Q: The target is a contact-dependent growth inhibition system immunity protein from Gammaproteobacteria: MTTFRKLIGNINVTKNPIQQSSLELWFERVIDIPFEELSVEDICRAIRQKLCIEQLIPRVLEVLADDPLAGEYYDGELISALSTIKIEDVKNKGIVLSKSKK

The starting nanobody, numbered sequentially along its chain, is: QVQLVESGGGLVQAGGSLRLSCAASGSIDSILVMGWYRQAPGKERELVAAINIVTGSTYYADSVKGRFTISRDNAKNTVYLQMNSLKPEDTAVYYCAALHLLTGRLYWGQGTQVTVSS

The predicted pose of the binder on its target:
């Protein structure tokens, strides 16, 4: 089963949970979830963060075919997330999550 | 904004082959994925095959792996579905679809009937 852990491996995260970003906490929550079990919101967040876009595409295609306005929090959330990515974002691999830029 | 025109459907005996074509026009520079869905009577529409226009990577449903091949022309505006070793279970209306990045939407063709007789 496809997961973020299988695709991008171990991710170095902040040792101190108080200092972890919300993005790091989210990623720890979803890293072992099979892509077919991800919620629509988790798919949308992964797309906005440009994580594994190519591997998410088959699931995105199935969701959009069933409901063009799919969204967890509002209608059209998934199409809105897709509109934020560029062609070059699809080509990139090996994305590493990091702390907020200083 | 994107128009899709399918061709190549028809009637074929089991074990035969068909080749479907889908030509895209309009705002094609923003198409990320083109693919084929099918819908048999009384069943839900299912994704059959897809190709990432940017990377060339392909996806196939398990039911068609090894029998169907999706490909594209050099201009990236036409995709093909080569369907070999056809079975009666492949009988469906086949729809071309394109995922457009700027809108985030799927665009659909009109569909083409494929009928596989035993």

A: All structures and outcomes here are computed, not measured, with binding changes reflecting how a model judges each variant's predicted interface.

Q: Round 1 makes A50I in the binder's CDR2, with L101W and L102T in CDR3. A50 grazes target L61, L101 packs against target I85 and I87, and L102 grazes target S83. What is the expected affinity change?

A: A predicted decrease, so the start remains the running best. I50 rests on target P58 and L61, W101 adds a hydrogen bond to target I85's backbone, and T102 still grazes. Framework L47 loses target L61, perhaps crowded out by I50, but no change is isolated.

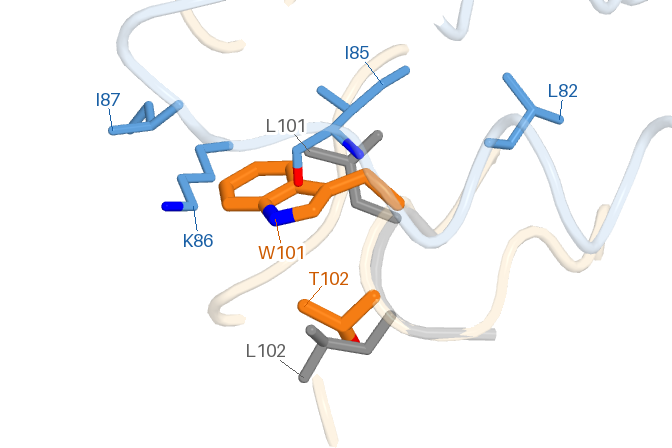
L101W and L102T near target I85 and I87, with old side chains gray, new ones orange and target residues blue. These views use one predicted model apiece and draw its polar contacts as dashes; the text counts only contacts that most of the models share.

Q: Round 2 makes I28V and V33A in CDR1, plus L102A. I28 has no steady contact, V33 packs against target I57, and L102 grazes target S83. I only have budget for variants that improve binding. Does this qualify?

A: It qualifies; predicted binding rises, and all three carry forward. A33 only brushes target I57 and L61, V28 and A102 behave as before, and binder V54 gains target V90. Smaller side chains may let the loops settle closer.

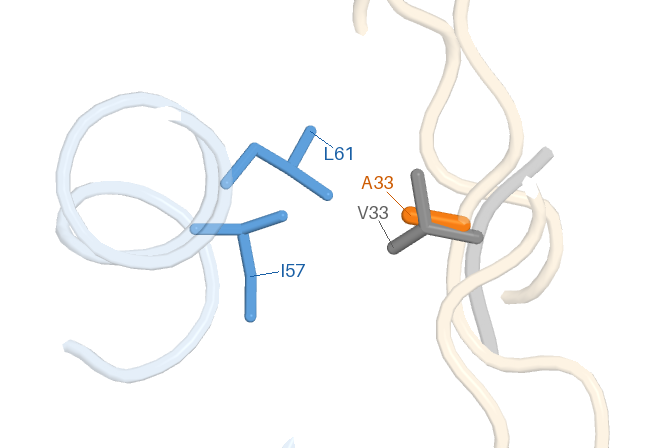
V33A beside target I57 and L61.

Q: Round 3 restores two residues with V28I and A102L, and adds L32M. V28 lacks steady contact, A102 grazes target S83, and L32 lies against target I57 and V90. Can you predict the effect on complex formation?

A: It is predicted to be disfavoured. M32 keeps both partners and adds target I85, while the other positions' contacts are unchanged. Flexible methionine or the restored bulk could be responsible.

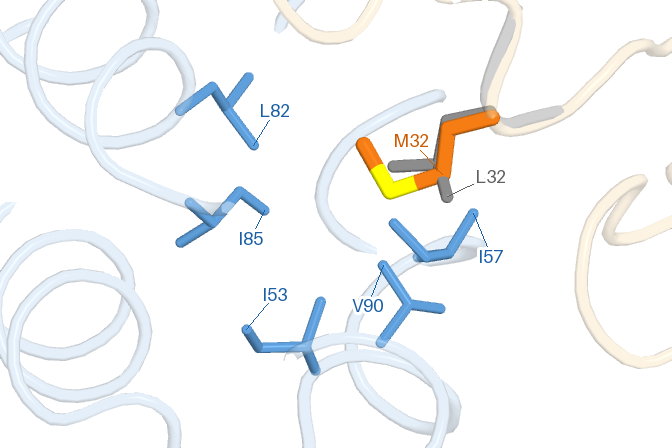
L32M among target I57, I85 and V90.

Q: Round 4 makes V54N in CDR2, with L101Q and L106R in CDR3. These residues cover target I87, V90 and K91; I85, K86 and I87; and L64 and A65, respectively. If these were the only differences from the running best, would binding remain the same?

A: No, predicted binding falls sharply, and the model cannot place the binder reliably. Turning three hydrophobic contact residues polar probably removes much of the grip.

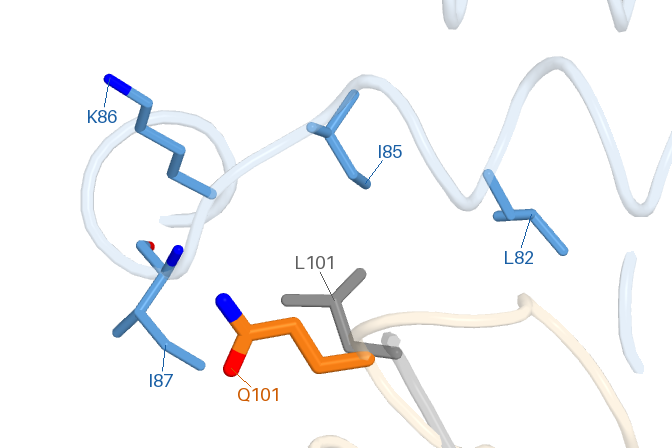
L101Q near target I85, K86 and I87, overlaid on the earlier design's pose.

Q: Round 5 makes N52F in CDR2 and G104P in CDR3. N52 lightly touches target E54, I57 and V90, and G104 skims target L64, I79 and L82. Is this a downgrade?

A: No, it is predicted to be a lateral move, and the running best stays. F52 packs against target E54 and I57, and P104 against target I79. Binder V54 loses target V90 and binder L101 loses target I87, so gains and losses may cancel.

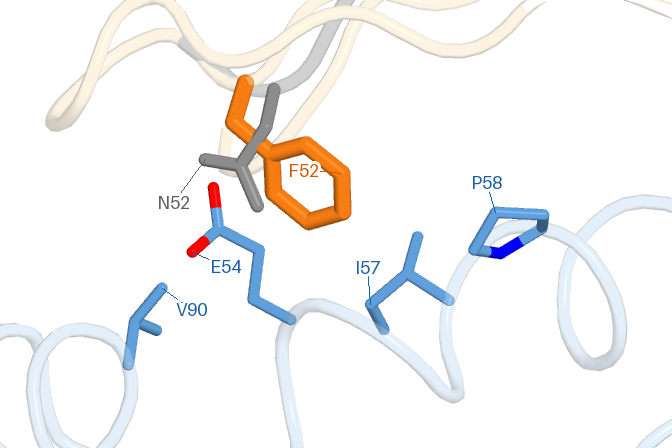
N52F near target E54, I57 and P58.

Q: Round 6 makes V54D alone, replacing the valine against target I87, V90 and K91. How is affinity expected to change?

A: It is predicted to decrease. D54 keeps target I87 and forms a salt bridge with target K91, but loses V90. The charge pair apparently cannot repay the cost of putting a carboxylate against a hydrophobic patch.

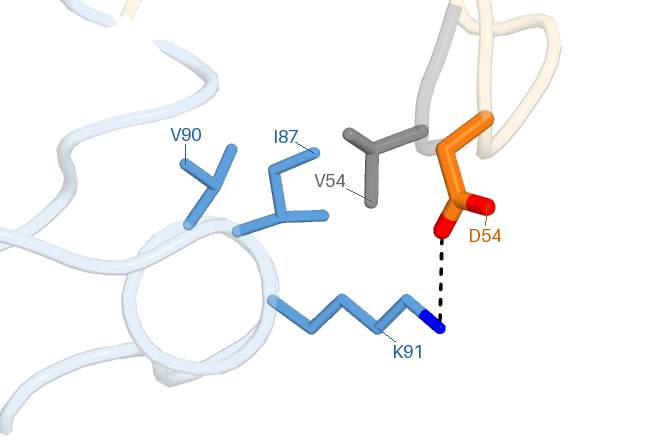
V54D beside target I87, V90 and K91.

Q: Round 7 makes L32F, plus T103S and R105Y in CDR3. L32 contacts target I57 and V90, while the other two skim target I79. Does this earn a place in my budget?

A: It doesn't; predicted binding goes down. All three keep their partners, and binder A33 and S57 gain packing against target I57 and E54, respectively. The contacts don't explain the loss.

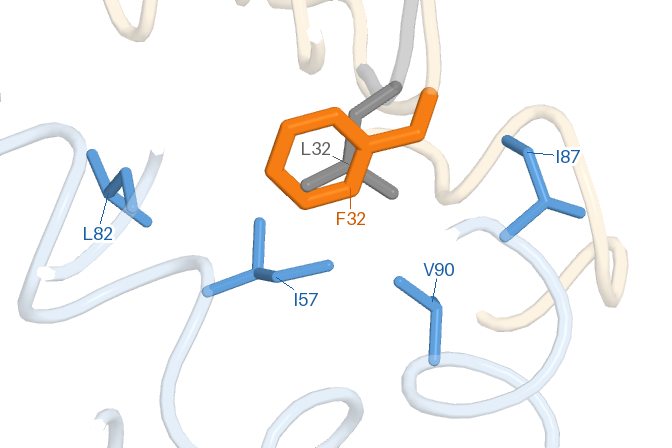
L32F near target I57 and V90.

Q: Round 8 makes M34V in CDR1 and I53W in CDR2. Neither old residue steadily touches the target. What happens to complex formation?

A: It is predicted to be favoured, and both join the running best. Neither new residue makes steady contact either. One or both might shape the loops, though the contacts offer no explanation.

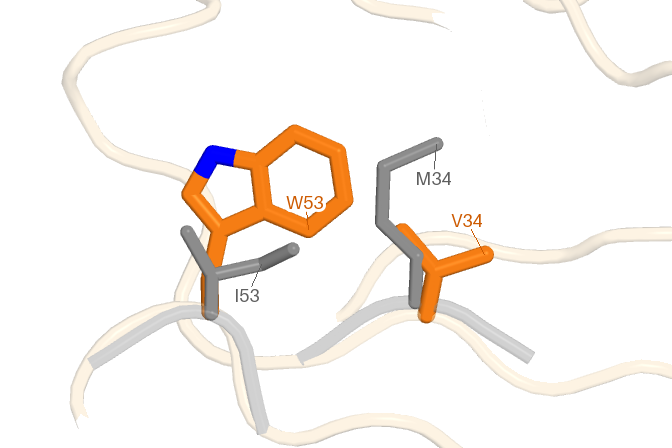
M34V and I53W, with no target residue close enough to draw.

Q: Round 9 makes L106R, replacing the leucine against target L64 and A65. With only this difference, would binding stay the same?

A: No, predicted binding drops steeply. R106 keeps target L64 and hydrogen-bonds to its backbone, but both it and framework W108 lose target A65. This nonpolar stretch of helix seems to suit leucine's compact shape far better than a long, charged chain.

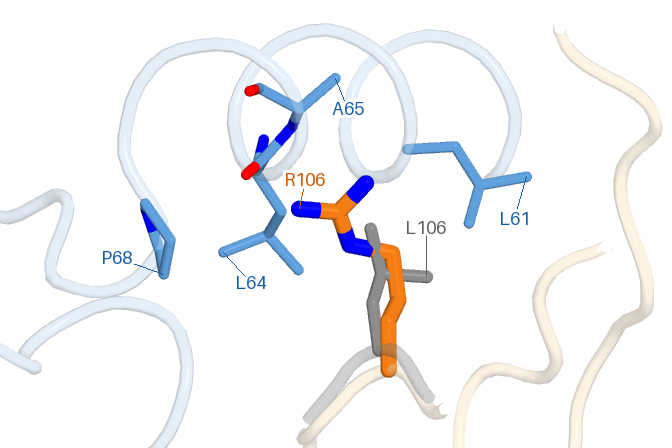
L106R beside target L64 and A65.

Q: Round 10 makes V54K and S57K in CDR2, plus G104S. V54 covers target I87, V90 and K91, S57 hydrogen-bonds to target E54, and G104 skims target L64, I79 and L82. Should this count as a downgrade?

A: Yes, a predicted downgrade. K54 keeps only target I87, K57 trades the hydrogen bond for packing, and S104 meets target I79. Binder N52 gains a hydrogen bond to target E54. As with aspartate, charge at position 54 may hurt, though it isn't isolated here.

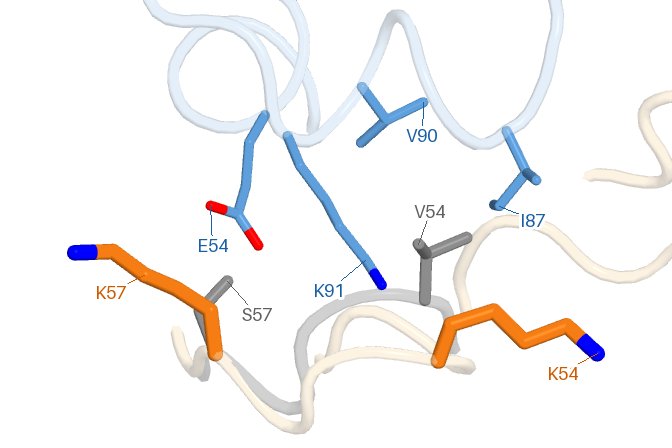
V54K and S57K near target E54, I87, V90 and K91.

Q: Round 11 makes N52Y and T103H. N52 brushes target E54, I57 and V90, and T103 brushes target I79. What affinity change is expected?

A: A large predicted decrease. Y52 hydrogen-bonds to target E54's backbone and packs against E54, I57 and P58, while H103 still brushes target I79. Binder V54 loses target V90, as it did with F52. That earlier variant held level, so the ring alone is an unlikely explanation; the hydroxyl or H103 may matter.

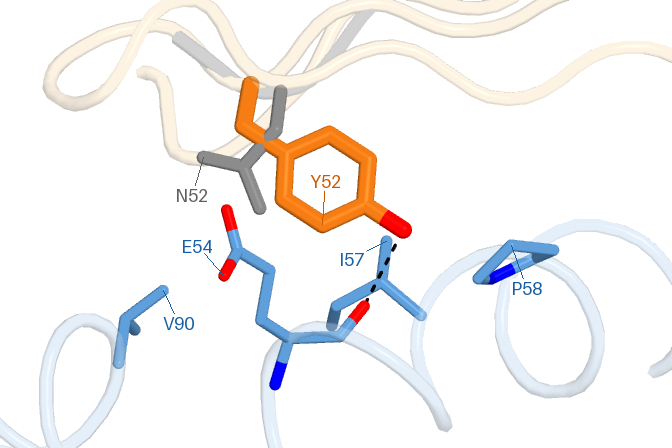
N52Y beside target E54, I57 and P58.

Q: Round 12 makes L32V and S57R. L32 packs against target I57 and V90, and S57 hydrogen-bonds to target E54. Does this qualify as an improvement?

A: It doesn't; predicted binding declines. R57 forms a salt bridge with target E54, but V32 no longer reaches target I57. Valine may be too short, or arginine a poorer fit than serine.

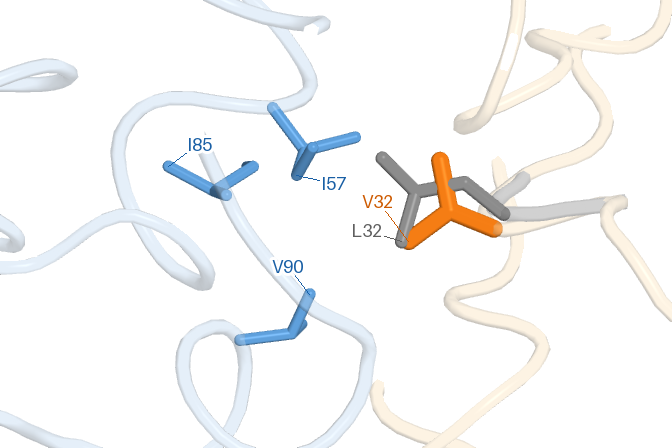
L32V near target I57, I85 and V90.

Q: Round 13 makes H100S in CDR3, where histidine has no steady target contact. What do you predict for complex formation?

A: It is predicted to be favoured, so S100 carries forward. Serine makes no steady contact either. The effect is presumably indirect, perhaps helping the loop position its neighbours L99 and L101.

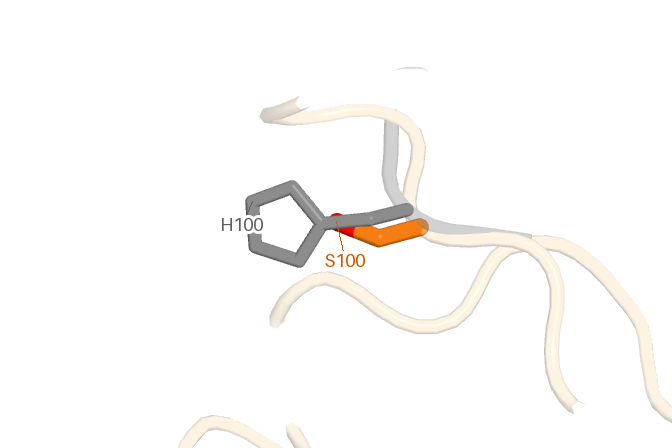
H100S, with no target residue near enough to show.

Q: Round 14 makes A33R, Y59I in CDR2 and L99M in CDR3. A33 brushes target I57 and L61, Y59 rests on target P58, and L99 on target L61. Would binding be unchanged?

A: No, predicted binding falls greatly, with no dependable bound arrangement. Arginine may be too large and charged for this hydrophobic spot, but the other changes could contribute.

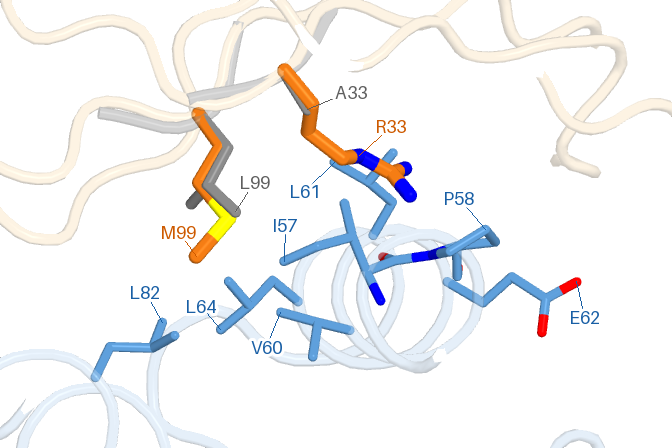
L99M and A33R near target I57, P58 and L61, overlaid on the earlier design's pose.

Q: Round 15 makes S57Q, G104H and L106Y. S57 hydrogen-bonds to target E54, G104 skims target L64, I79 and L82, and L106 covers target L64 and A65. Is this a step down from the running best?

A: Yes, a large predicted one. Q57 packs against target E54 without the hydrogen bond, H104 meets target S83, and Y106 adds target L61. Binder L99 gains target L64, while framework L47 loses target L61. The larger rings may shift the binder's seating.

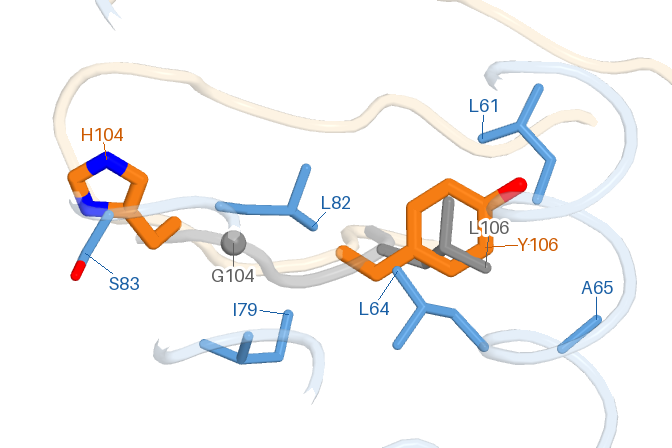
L106Y and G104H near target L61, L64, A65 and S83.

Q: Round 16 makes T103L, G104W and L106I. T103 brushes target I79, G104 skims target L64, I79 and L82, and L106 covers target L64 and A65. What is the expected affinity change?

A: A large predicted decrease. L103 has no steady contact, W104 lies against target I79 and S83, and I106 keeps target L64 but loses A65. Tryptophan's bulk or isoleucine's different branching could spoil the fit.

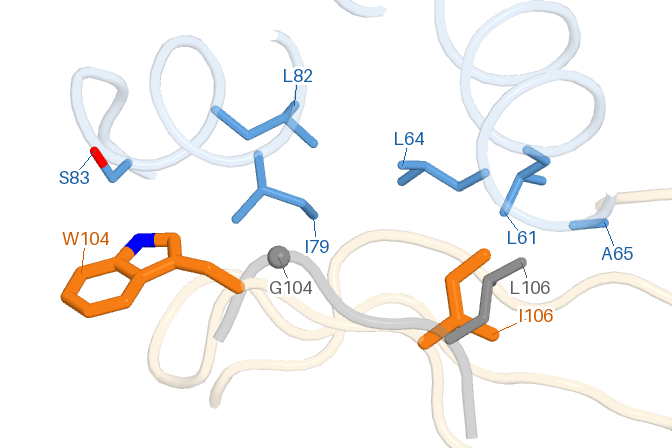
L106I and G104W near target L64, A65, I79 and S83.

Q: Which design is best overall?

A: The round 13 design, carrying I28V, V33A, M34V, I53W, H100S and L102A. It is predicted to bind far better than the start, with a confidently modelled interface: QVQLVESGGGLVQAGGSLRLSCAASGSVDSILAVGWYRQAPGKERELVAAINWVTGSTYYADSVKGRFTISRDNAKNTVYLQMNSLKPEDTAVYYCAALSLATGRLYWGQGTQVTVSS

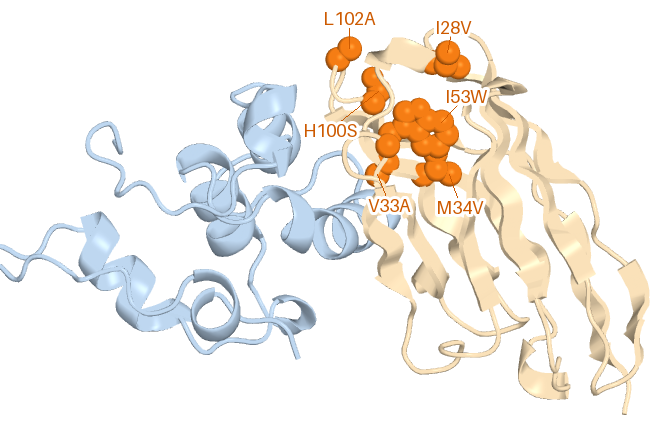
The final complex, with the target pale blue, the binder pale orange and side chains that differ from the start as orange spheres.

Q: What does this target want from a binder?

A: The predictions favour hydrophobic side chains fitted to its helices and adjoining loop. Binder L32 covers target I57 and V90, V54 covers I87, V90 and K91, L99 covers L61, L101 covers I85 to I87, and L106 covers L64 and A65. The framework contributes L47 against target P58, L61 and E62, W108 against A65, and Y37 with a hydrogen bond to L61's backbone. Binder Y59 rests on target P58, while the small hydroxyl side chains of T55 and S57 hydrogen-bond to target E54.

The predicted gains come from positions with little or no contact in the final design, mostly through smaller residues, with W53 the exception. The clearest things to avoid are aspartate at 54 and arginine at 106, despite the polar bonds they form. Long side chains at 57, bulky rings at 104 and replacements for L32 also fare poorly, though only in combination with other changes.